Mutations in a nanobody designed against dynein light chain

The nanobody described here covers a largely helical surface near the N-terminus of dynein light chain from Spiruromorpha, where hydrophobic side chains lie among charged and polar ones. All structures, and all effects judged from their interfaces, are computed rather than measured.

Target sequence: MNRSVEMNQAKADFAQKLVQQQIETKNYNLQQVAKLLKEKFDSTYGIGWQCIVGNSFGCYITHLPNCFLYFSVEPFSVVLYRTNVI

Starting nanobody sequence: QVQLVESGGGLVQAGGSLRLSCVVSGSISSSYLMGWYRQAPGKQRELVAAINSDGDTDYVDSVKGRFTISKDNAKKTVYLQMNSLKPEDTADYFCNLADFGERLRDVWGQGTQVTVSS

Here is the predicted structure of the unmutated complex.
């Protein structure tokens, strides 16, 4: 599994488990998976989370310290990060 | 059906300690996140500490070094040891279970009040 992690391990595990559970229940709707991750992270850790889910993409973003995660769970690549909310 | 029952709250003076317990009844999967949240009057509920099925922990910055989350798998219990308590720790404390079984489950306890007097 390819990962790039600037995030506490319990948070990173939570994100990975959410995506794995969606794949195991055959939810392959990319936007719905991204919405689930964002909403669960906002409700758990506070607002400002953003999520990108796709098969293949490039990404270059600014994020808060220790609030960036990139991982793959086939067929998905996932970026999850937090920003300031204006 | 999974239920969470908190206990251990009460009134304590600043600098004191309390230990909260959250007992899980019912079946849970081998993959989960449990946590303690708190809510002061007029404020949003915030995560205080979390522990996953592998024992990894996470804390909000304001409690690091003072609070410790732990679990006892045999007793199906999650603890929050709260040391060096401050008046700003006054809140209702809630236990939460996020269970990653066949369906996602998000279960909350009833809460236990912690009041820290100056």
């Amino acid at each position: 599994m390819n990962r790039s992690v600037e995030m506490n391990q319990a948070k990173a595990d939570f994100a990975q488990k959410l995506v794995q559970q969606q794949i195991e229940t055959k939810n392959y709707n990319l936007q719905q998976v991204a919405k689930l991750l964002k909403e669960k992270f906002d409700s758990t850790y506070g607002i400002g989370w953003q999520c990108i889910v796709g098969n293949s993409f490039g990404c270059y973003i600014t994020h808060l310290p220790n609030c960036f995660l990139y991982f793959s769970v086939e067929p998905f690549s996932v970026v999850l990060y937090r920003t300031n909310v204006i | 059906q999974v239920q969470l029952v908190e206990s251990g709250g009460g009134l304590v003076q600043a600098g004191g300690s309390l230990r909260l317990s959250c007992v899980v009844s019912g079946s849970i999967s081998s993959s989960y996140l449990m946590g303690w949240y708190r809510q002061a009057p007029g404020k949003q509920r915030e995560l205080v500490a979390a522990i996953n099925s592998d024992g990894d922990t996470d804390y909000v910055d304001s409690v690091k070094g003072r609070f410790t989350i732990s679990k006892d798998n045999a007793k199906k219990t999650v603890y929050l040891q709260m040391n060096s308590l401050k008046p700003e720790d006054t809140a209702d404390y809630f236990c939460n279970l996020a269970d990653f079984g066949e369906r996602l489950r998000d279960v909350w306890g009833q809460g236990t009040q912690v009041t820290v007097s100056s």

Numbering is sequential along each chain, without an antibody scheme. In the starting model, the nanobody's CDR2 meets the target between Asn8 and Asp13, while CDR3 lies across target Phe14, Lys17, Leu18 and Gln21 and reaches Leu36 and Lys40. Each round makes one mutation in the current lead, initially the starting design, and is compared with that lead.

In round 1, the predicted effect of T57F on affinity is detrimental. This CDR2 position hydrogen-bonds to target Asn8 through its backbone, and does so with either side chain. The aromatic ring adds no contact, and the unchanged bond does not explain the decline.

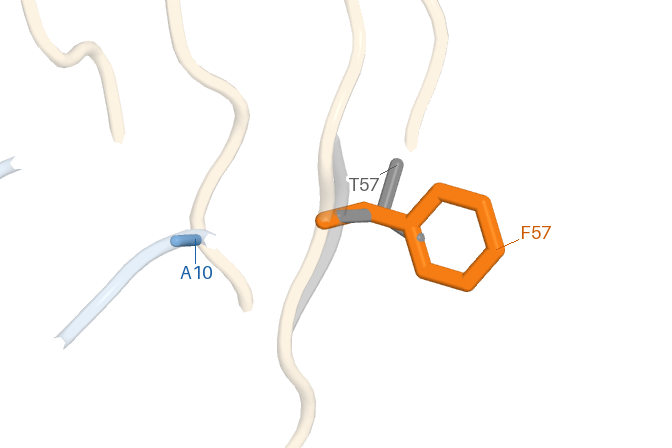
T57F beside target Ala10, with the old side chain in gray, the new one in orange and target residues in blue, as in all close-ups. Only one of the repeated predictions is pictured each time, with dashes for its possible hydrogen bonds; a bond that most other predictions lack is treated as absent in the text.

Adding D56N to the binder in round 2 should make binding much weaker. Both aspartate and asparagine at this CDR2 position pack against target Gln9 and Ala10. Since the two are nearly identical in shape, the negative charge may matter, although the contacts reveal no specific partner for it.

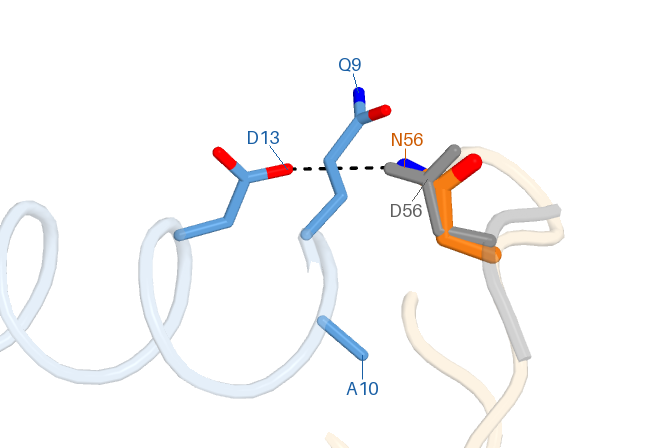
D56N with target Gln9, Ala10 and Asp13.

Round 3 models F100S, which appears to impair binding severely. Phe100 in CDR3 rests on target Phe14, Lys17 and Leu18, whereas the serine variant cannot be placed on the target with confidence. A small polar side chain presumably leaves this nonpolar patch, which includes the lysine's hydrocarbon stem, uncovered.

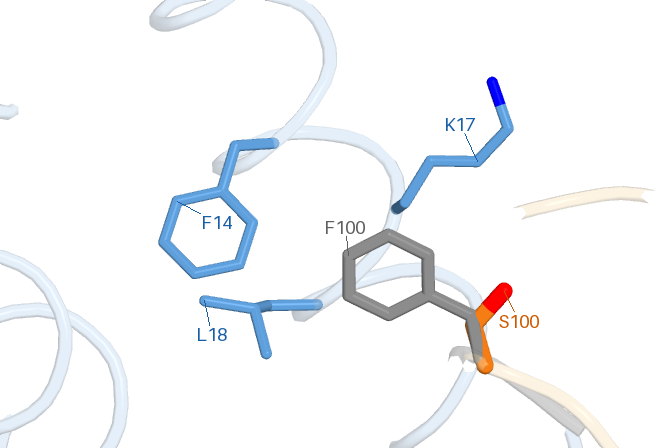
F100S laid onto the earlier design's pose, with target Phe14, Lys17 and Leu18.

For D58F, in round 4, the computed effect on affinity is strongly detrimental. Asp58 in CDR2 lies against target Asn8 and forms a salt bridge with Lys11. Phenylalanine cannot pair with that charge and needs more room, either of which could explain why no reliable complex emerges.

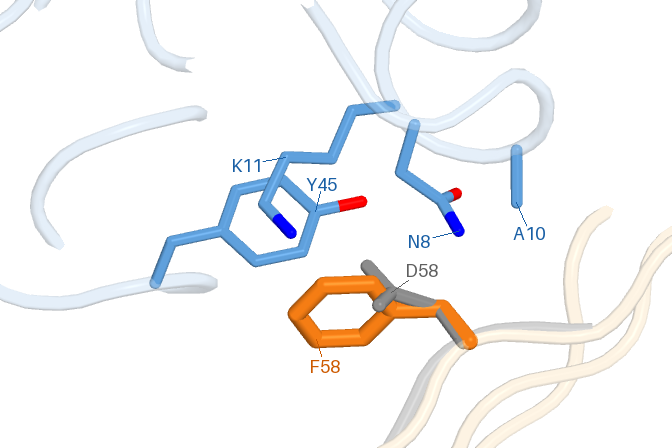
D58F laid onto the earlier design's pose, with target Asn8, Ala10, Lys11 and Tyr45.

Introducing L104Q in round 5 is expected to weaken binding. Leu104 in CDR3 touches target Leu18, Gln21 and Leu36, but glutamine retains only Gln21. The loss of both leucine contacts suggests that a polar amide is a poor match for this hydrophobic spot.

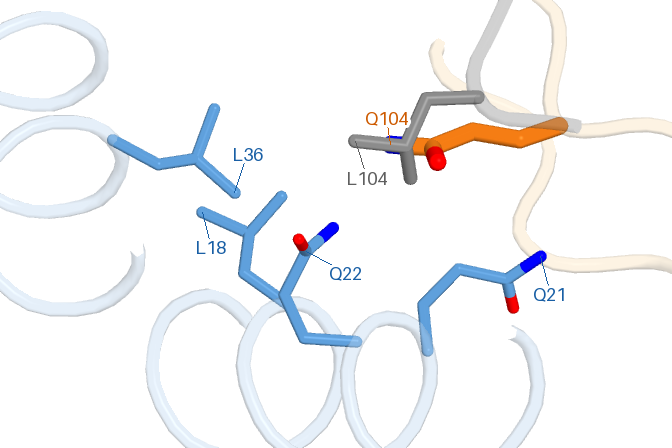
L104Q with target Leu18, Gln21, Gln22 and Leu36.

Round 6 examines N52F, which appears in the model to impair binding greatly. Asn52 in CDR2 donates a hydrogen bond to target Asp13. A phenyl ring cannot supply that bond and may crowd the site, and the variant's position on the target is uncertain.

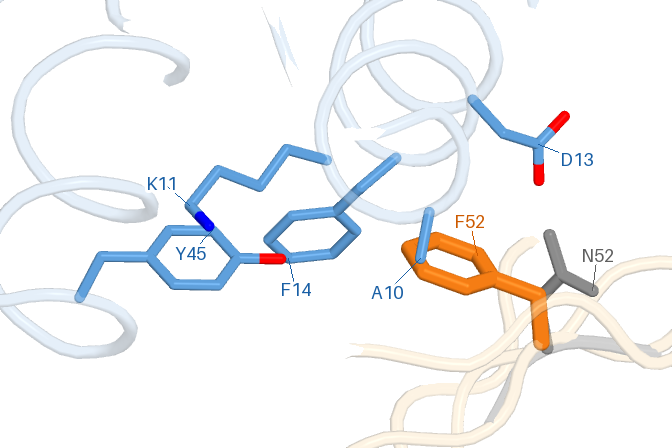
N52F laid onto the earlier design's pose, with target Ala10, Lys11, Asp13, Phe14 and Tyr45.

The predicted effect of N52Q, in round 7, is strongly detrimental. Glutamine keeps the amide with which asparagine engages target Asp13, yet it too yields no dependable binding geometry. Taken with the phenylalanine result, this suggests that the site requires a short side chain, with even one extra methylene putting the donor out of place.

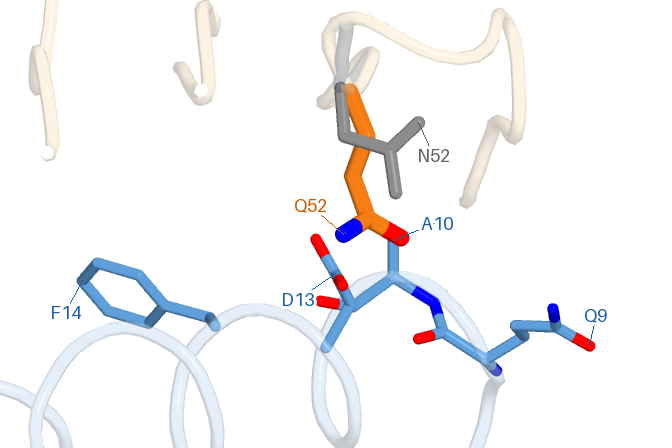
N52Q laid onto the earlier design's pose, with target Gln9, Ala10, Asp13 and Phe14.

Adding T57I in round 8 should make binding weaker. Isoleucine preserves both threonine's branched shape and the backbone hydrogen bond to target Asn8, so the contacts again offer no explanation. Both replacements tried here are larger and lack the hydroxyl, hinting that a small polar residue suits the loop itself.

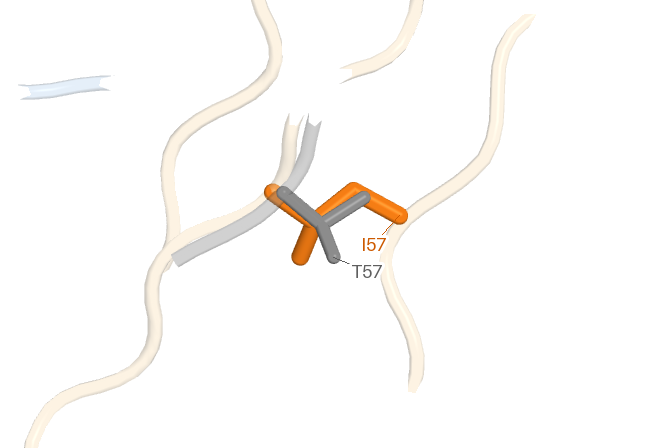
L-isoleucine replacing threonine in T57I, with no target residue close enough to be drawn.

Round 9 models L104D, and it appears to impair binding severely. Leucine's contacts with target Leu18, Gln21 and Leu36 give way to a complex that cannot be confidently predicted. Burying a carboxylate against leucines is generally costlier than burying a neutral amide, which may be why aspartate fares worse than glutamine.

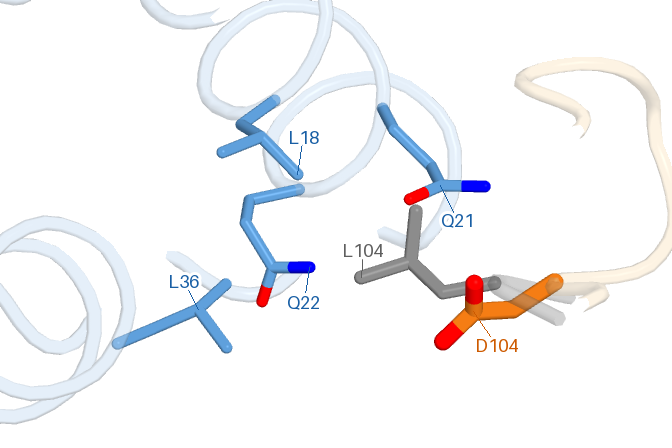
L104D with target Leu18, Gln21, Gln22 and Leu36.

For F100L, in round 10, essentially no effect on affinity is expected. Leucine covers the same target residues as phenylalanine: Phe14, Lys17 and Leu18. Elsewhere, binder Asp54 gains a salt bridge with Lys17 and binder Ala98 settles against Phe14. Set beside the serine result, this implies that hydrophobic bulk matters more than aromaticity. The starting design remains the current lead.

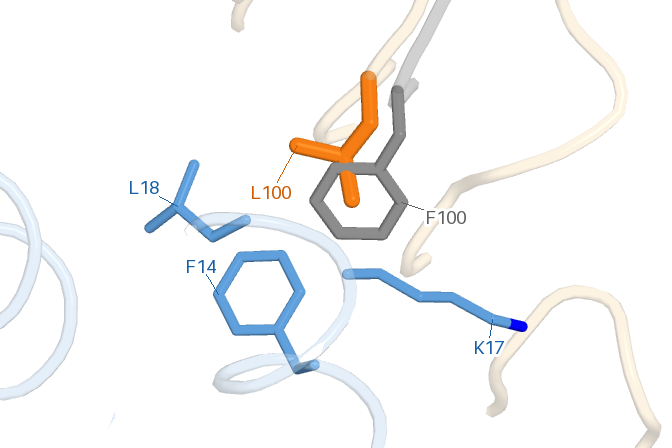
F100L with target Phe14, Lys17 and Leu18.

Adding A98Y in round 11 should make binding tighter. Ala98 in CDR3 only grazes target Phe14, whereas tyrosine packs against Phe14, Leu18 and Lys40. The ring probably fills space that alanine leaves empty, outweighing the loss of contact between binder Leu104 and Leu18. This variant becomes the current lead.

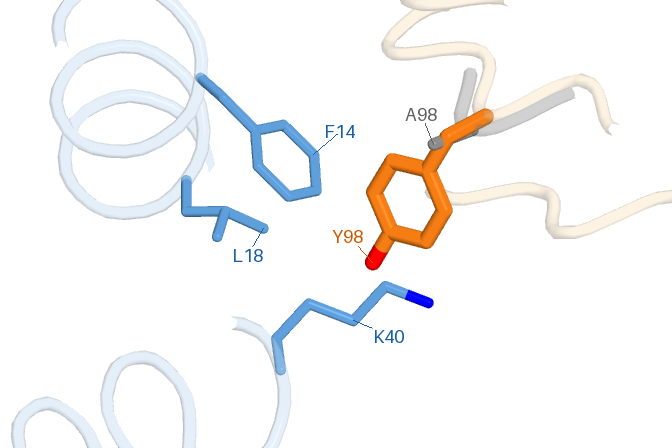
A98Y with target Phe14, Leu18 and Lys40.

Round 12 models R105S, which appears to leave binding unaffected. Neither arginine nor serine at this CDR3 position makes a lasting contact with the target, consistent with the indifference to size and charge. The mutation is not retained.

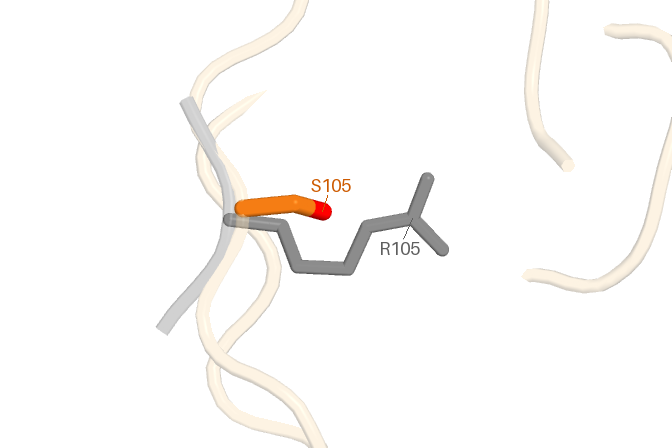
R105S, with no target residue close enough to be drawn.

The predicted effect of L33V, in round 13, is negligible. Valine at this CDR1 position still packs against target Phe14, so the smaller hydrophobic residue seems sufficient. Binder Gly101 and Glu102 gain backbone hydrogen bonds to target Gln21, and binder Leu104 regains Leu18, but these additions bring no net advantage. Leu33 stays.

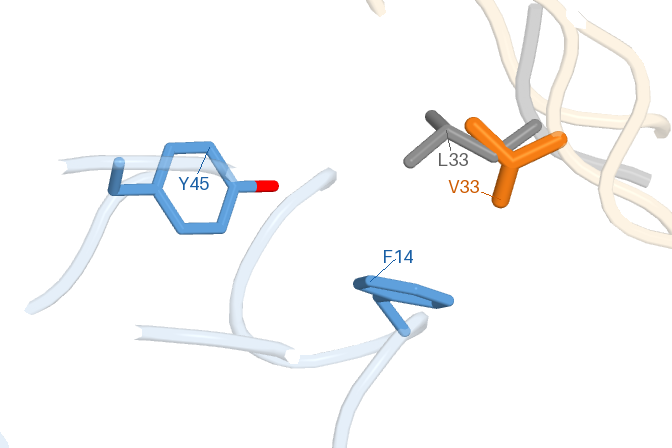
L33V with target Phe14 and Tyr45.

Introducing Y98W in round 14 is expected to weaken binding. Tryptophan touches the same target residues as tyrosine, namely Phe14, Leu18 and Lys40, so the contacts alone do not account for the difference. The larger indole may fit less comfortably, and the current lead keeps its tyrosine.

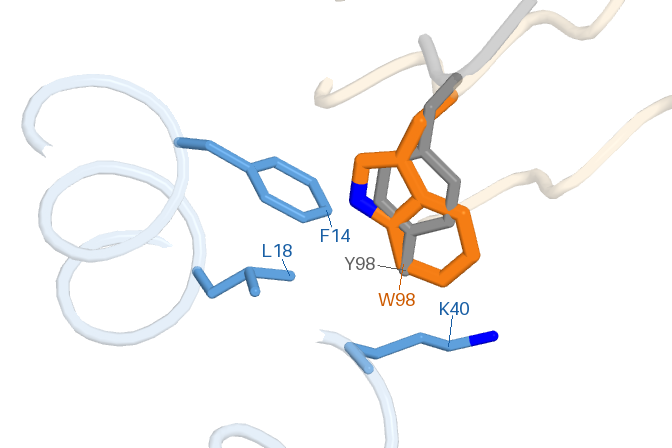
Y98W with target Phe14, Leu18 and Lys40.

What is modeled in round 15 is S31N, and it appears to make little difference to binding. Ser31 in CDR1 lies against target Lys17, and asparagine adds a hydrogen bond to that contact. Such a bond may merely replace one to water, and the mutation is not carried forward.

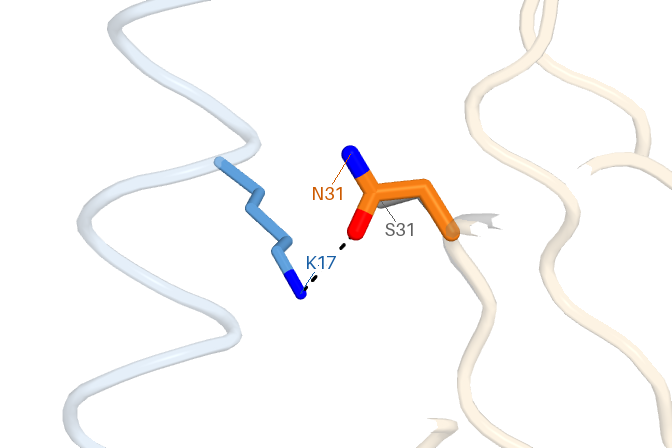
S31N with target Lys17.

In round 16, the computed effect of E102R on affinity is beneficial. In the current lead, Glu102 of CDR3 has no persistent target contact, and the arginine has none either, but the nanobody shifts on the target. Binder Leu33 gains contact with Asp13, framework Tyr37 hydrogen-bonds to Lys17, and framework Leu47 moves from target Tyr45 to Phe14. Binder Asp56 loses Ala10, while binder Asp54 no longer sits near the like charge of Asp13.

The benefit therefore seems indirect, perhaps arising from the new polar contact and the relief of repulsion. The contacts do not show why the charge reversal moves the binder. The current lead now carries A98Y+E102R.

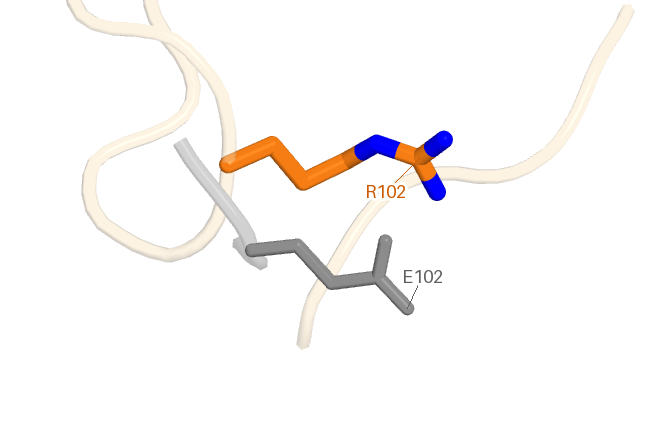
E102R with the old binder laid onto the new pose and no target residue close enough to be drawn.

Adding Y98I in round 17 should make binding weaker. In the shifted pose, Tyr98 packs against target Lys17 and Gln21 and hydrogen-bonds to Gln20. Isoleucine touches Phe14 instead, and binder Asn96 loses its hydrogen bond to Lys17. With tryptophan also disfavored in the earlier pose, tyrosine seems to offer a suitable combination of reach, ring size and a polar tip.

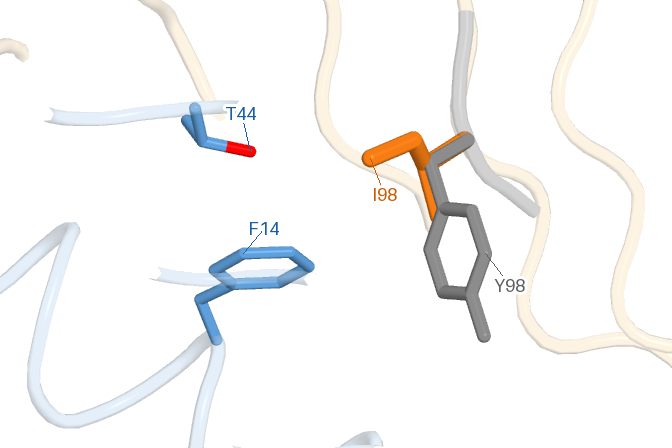
Y98I with the old binder laid onto the new pose, showing target Phe14 and Thr44.

Round 18 models Y59L, which appears to leave binding unchanged. Tyr59 in CDR2 only brushes target Tyr45, and leucine makes no stable contact. So marginal an interaction probably contributes little, and the current lead is kept.

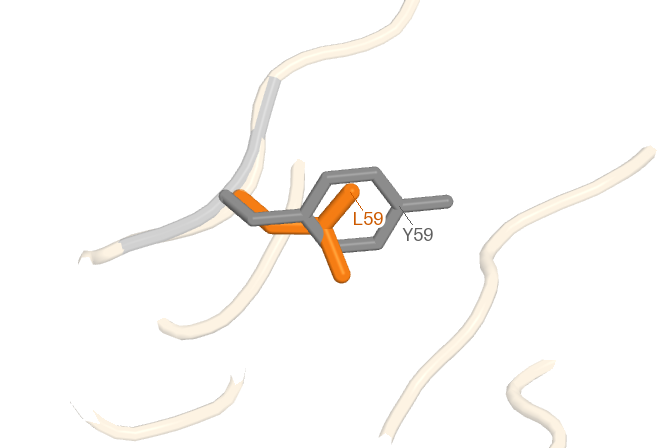
Y59L, with no target residue close enough to be drawn.

For R105N, in round 19, no appreciable effect on affinity is expected. Arg105 now lies just within reach of target Glu24, as does the asparagine replacing it. Arginine forms no salt bridge there, so removing its charge presumably costs little. The mutation is not adopted.

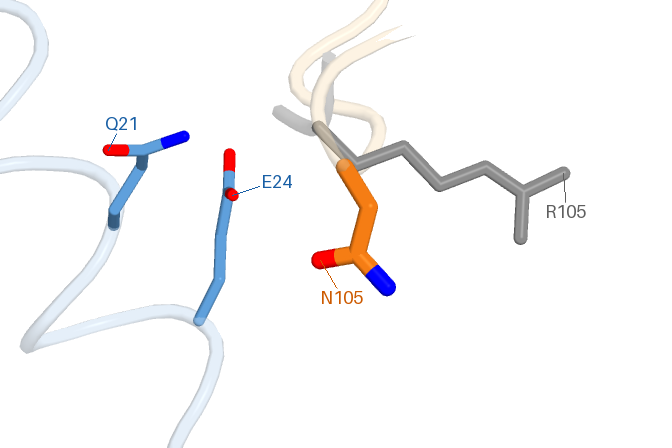
R105N with target Gln21 and Glu24.

The best design overall is A98Y+E102R. It is predicted to bind far better than the starting nanobody, and its interface is modeled with confidence.

Final nanobody sequence: QVQLVESGGGLVQAGGSLRLSCVVSGSISSSYLMGWYRQAPGKQRELVAAINSDGDTDYVDSVKGRFTISKDNAKKTVYLQMNSLKPEDTADYFCNLYDFGRRLRDVWGQGTQVTVSS

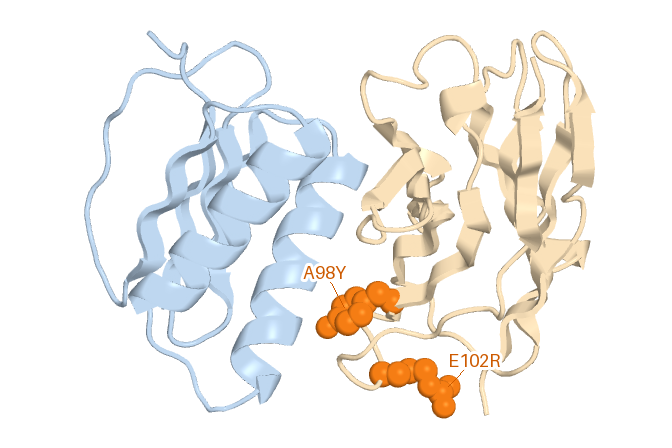
The whole final complex, with the target in pale blue, the binder in pale orange and the side chains that differ from the start as orange spheres.

On this target, the predictions favor a binder that pairs short polar side chains with the region from Asn8 to Asp13. In CDR2, that means asparagine at position 52 to hydrogen-bond with Asp13, and aspartate at 58 to engage Lys11 and, in the final pose, Tyr45. Aspartate at 56 and threonine at 57 are also preferred, for less evident reasons.

Further along the target, the predictions favor hydrophobic cover combined with well-placed hydrogen bonds. Binder Leu33 and Leu47 cover Phe14, Tyr37 and Asn96 bond to Lys17, and Asp106 bonds to Gln21. Tyrosine is the best residue tried at 98, and arginine at 102 accompanies the preferred pose. Position 100 favors a sizable hydrophobic residue and 104 favors leucine over polar ones, although both were tested only before the shift. Afterwards, Phe100 rests on target Asp13, Gln16 and Lys17, and Leu104 is no longer among the principal contacts.

The models argue against lengthening residue 52, removing the acids at 56 and 58, placing large hydrophobic residues at 57, making 100 or 104 polar, and exchanging Tyr98 for tryptophan or isoleucine. The substitutions tried at binder positions 31, 33, 59 and 105 offer no predicted gain.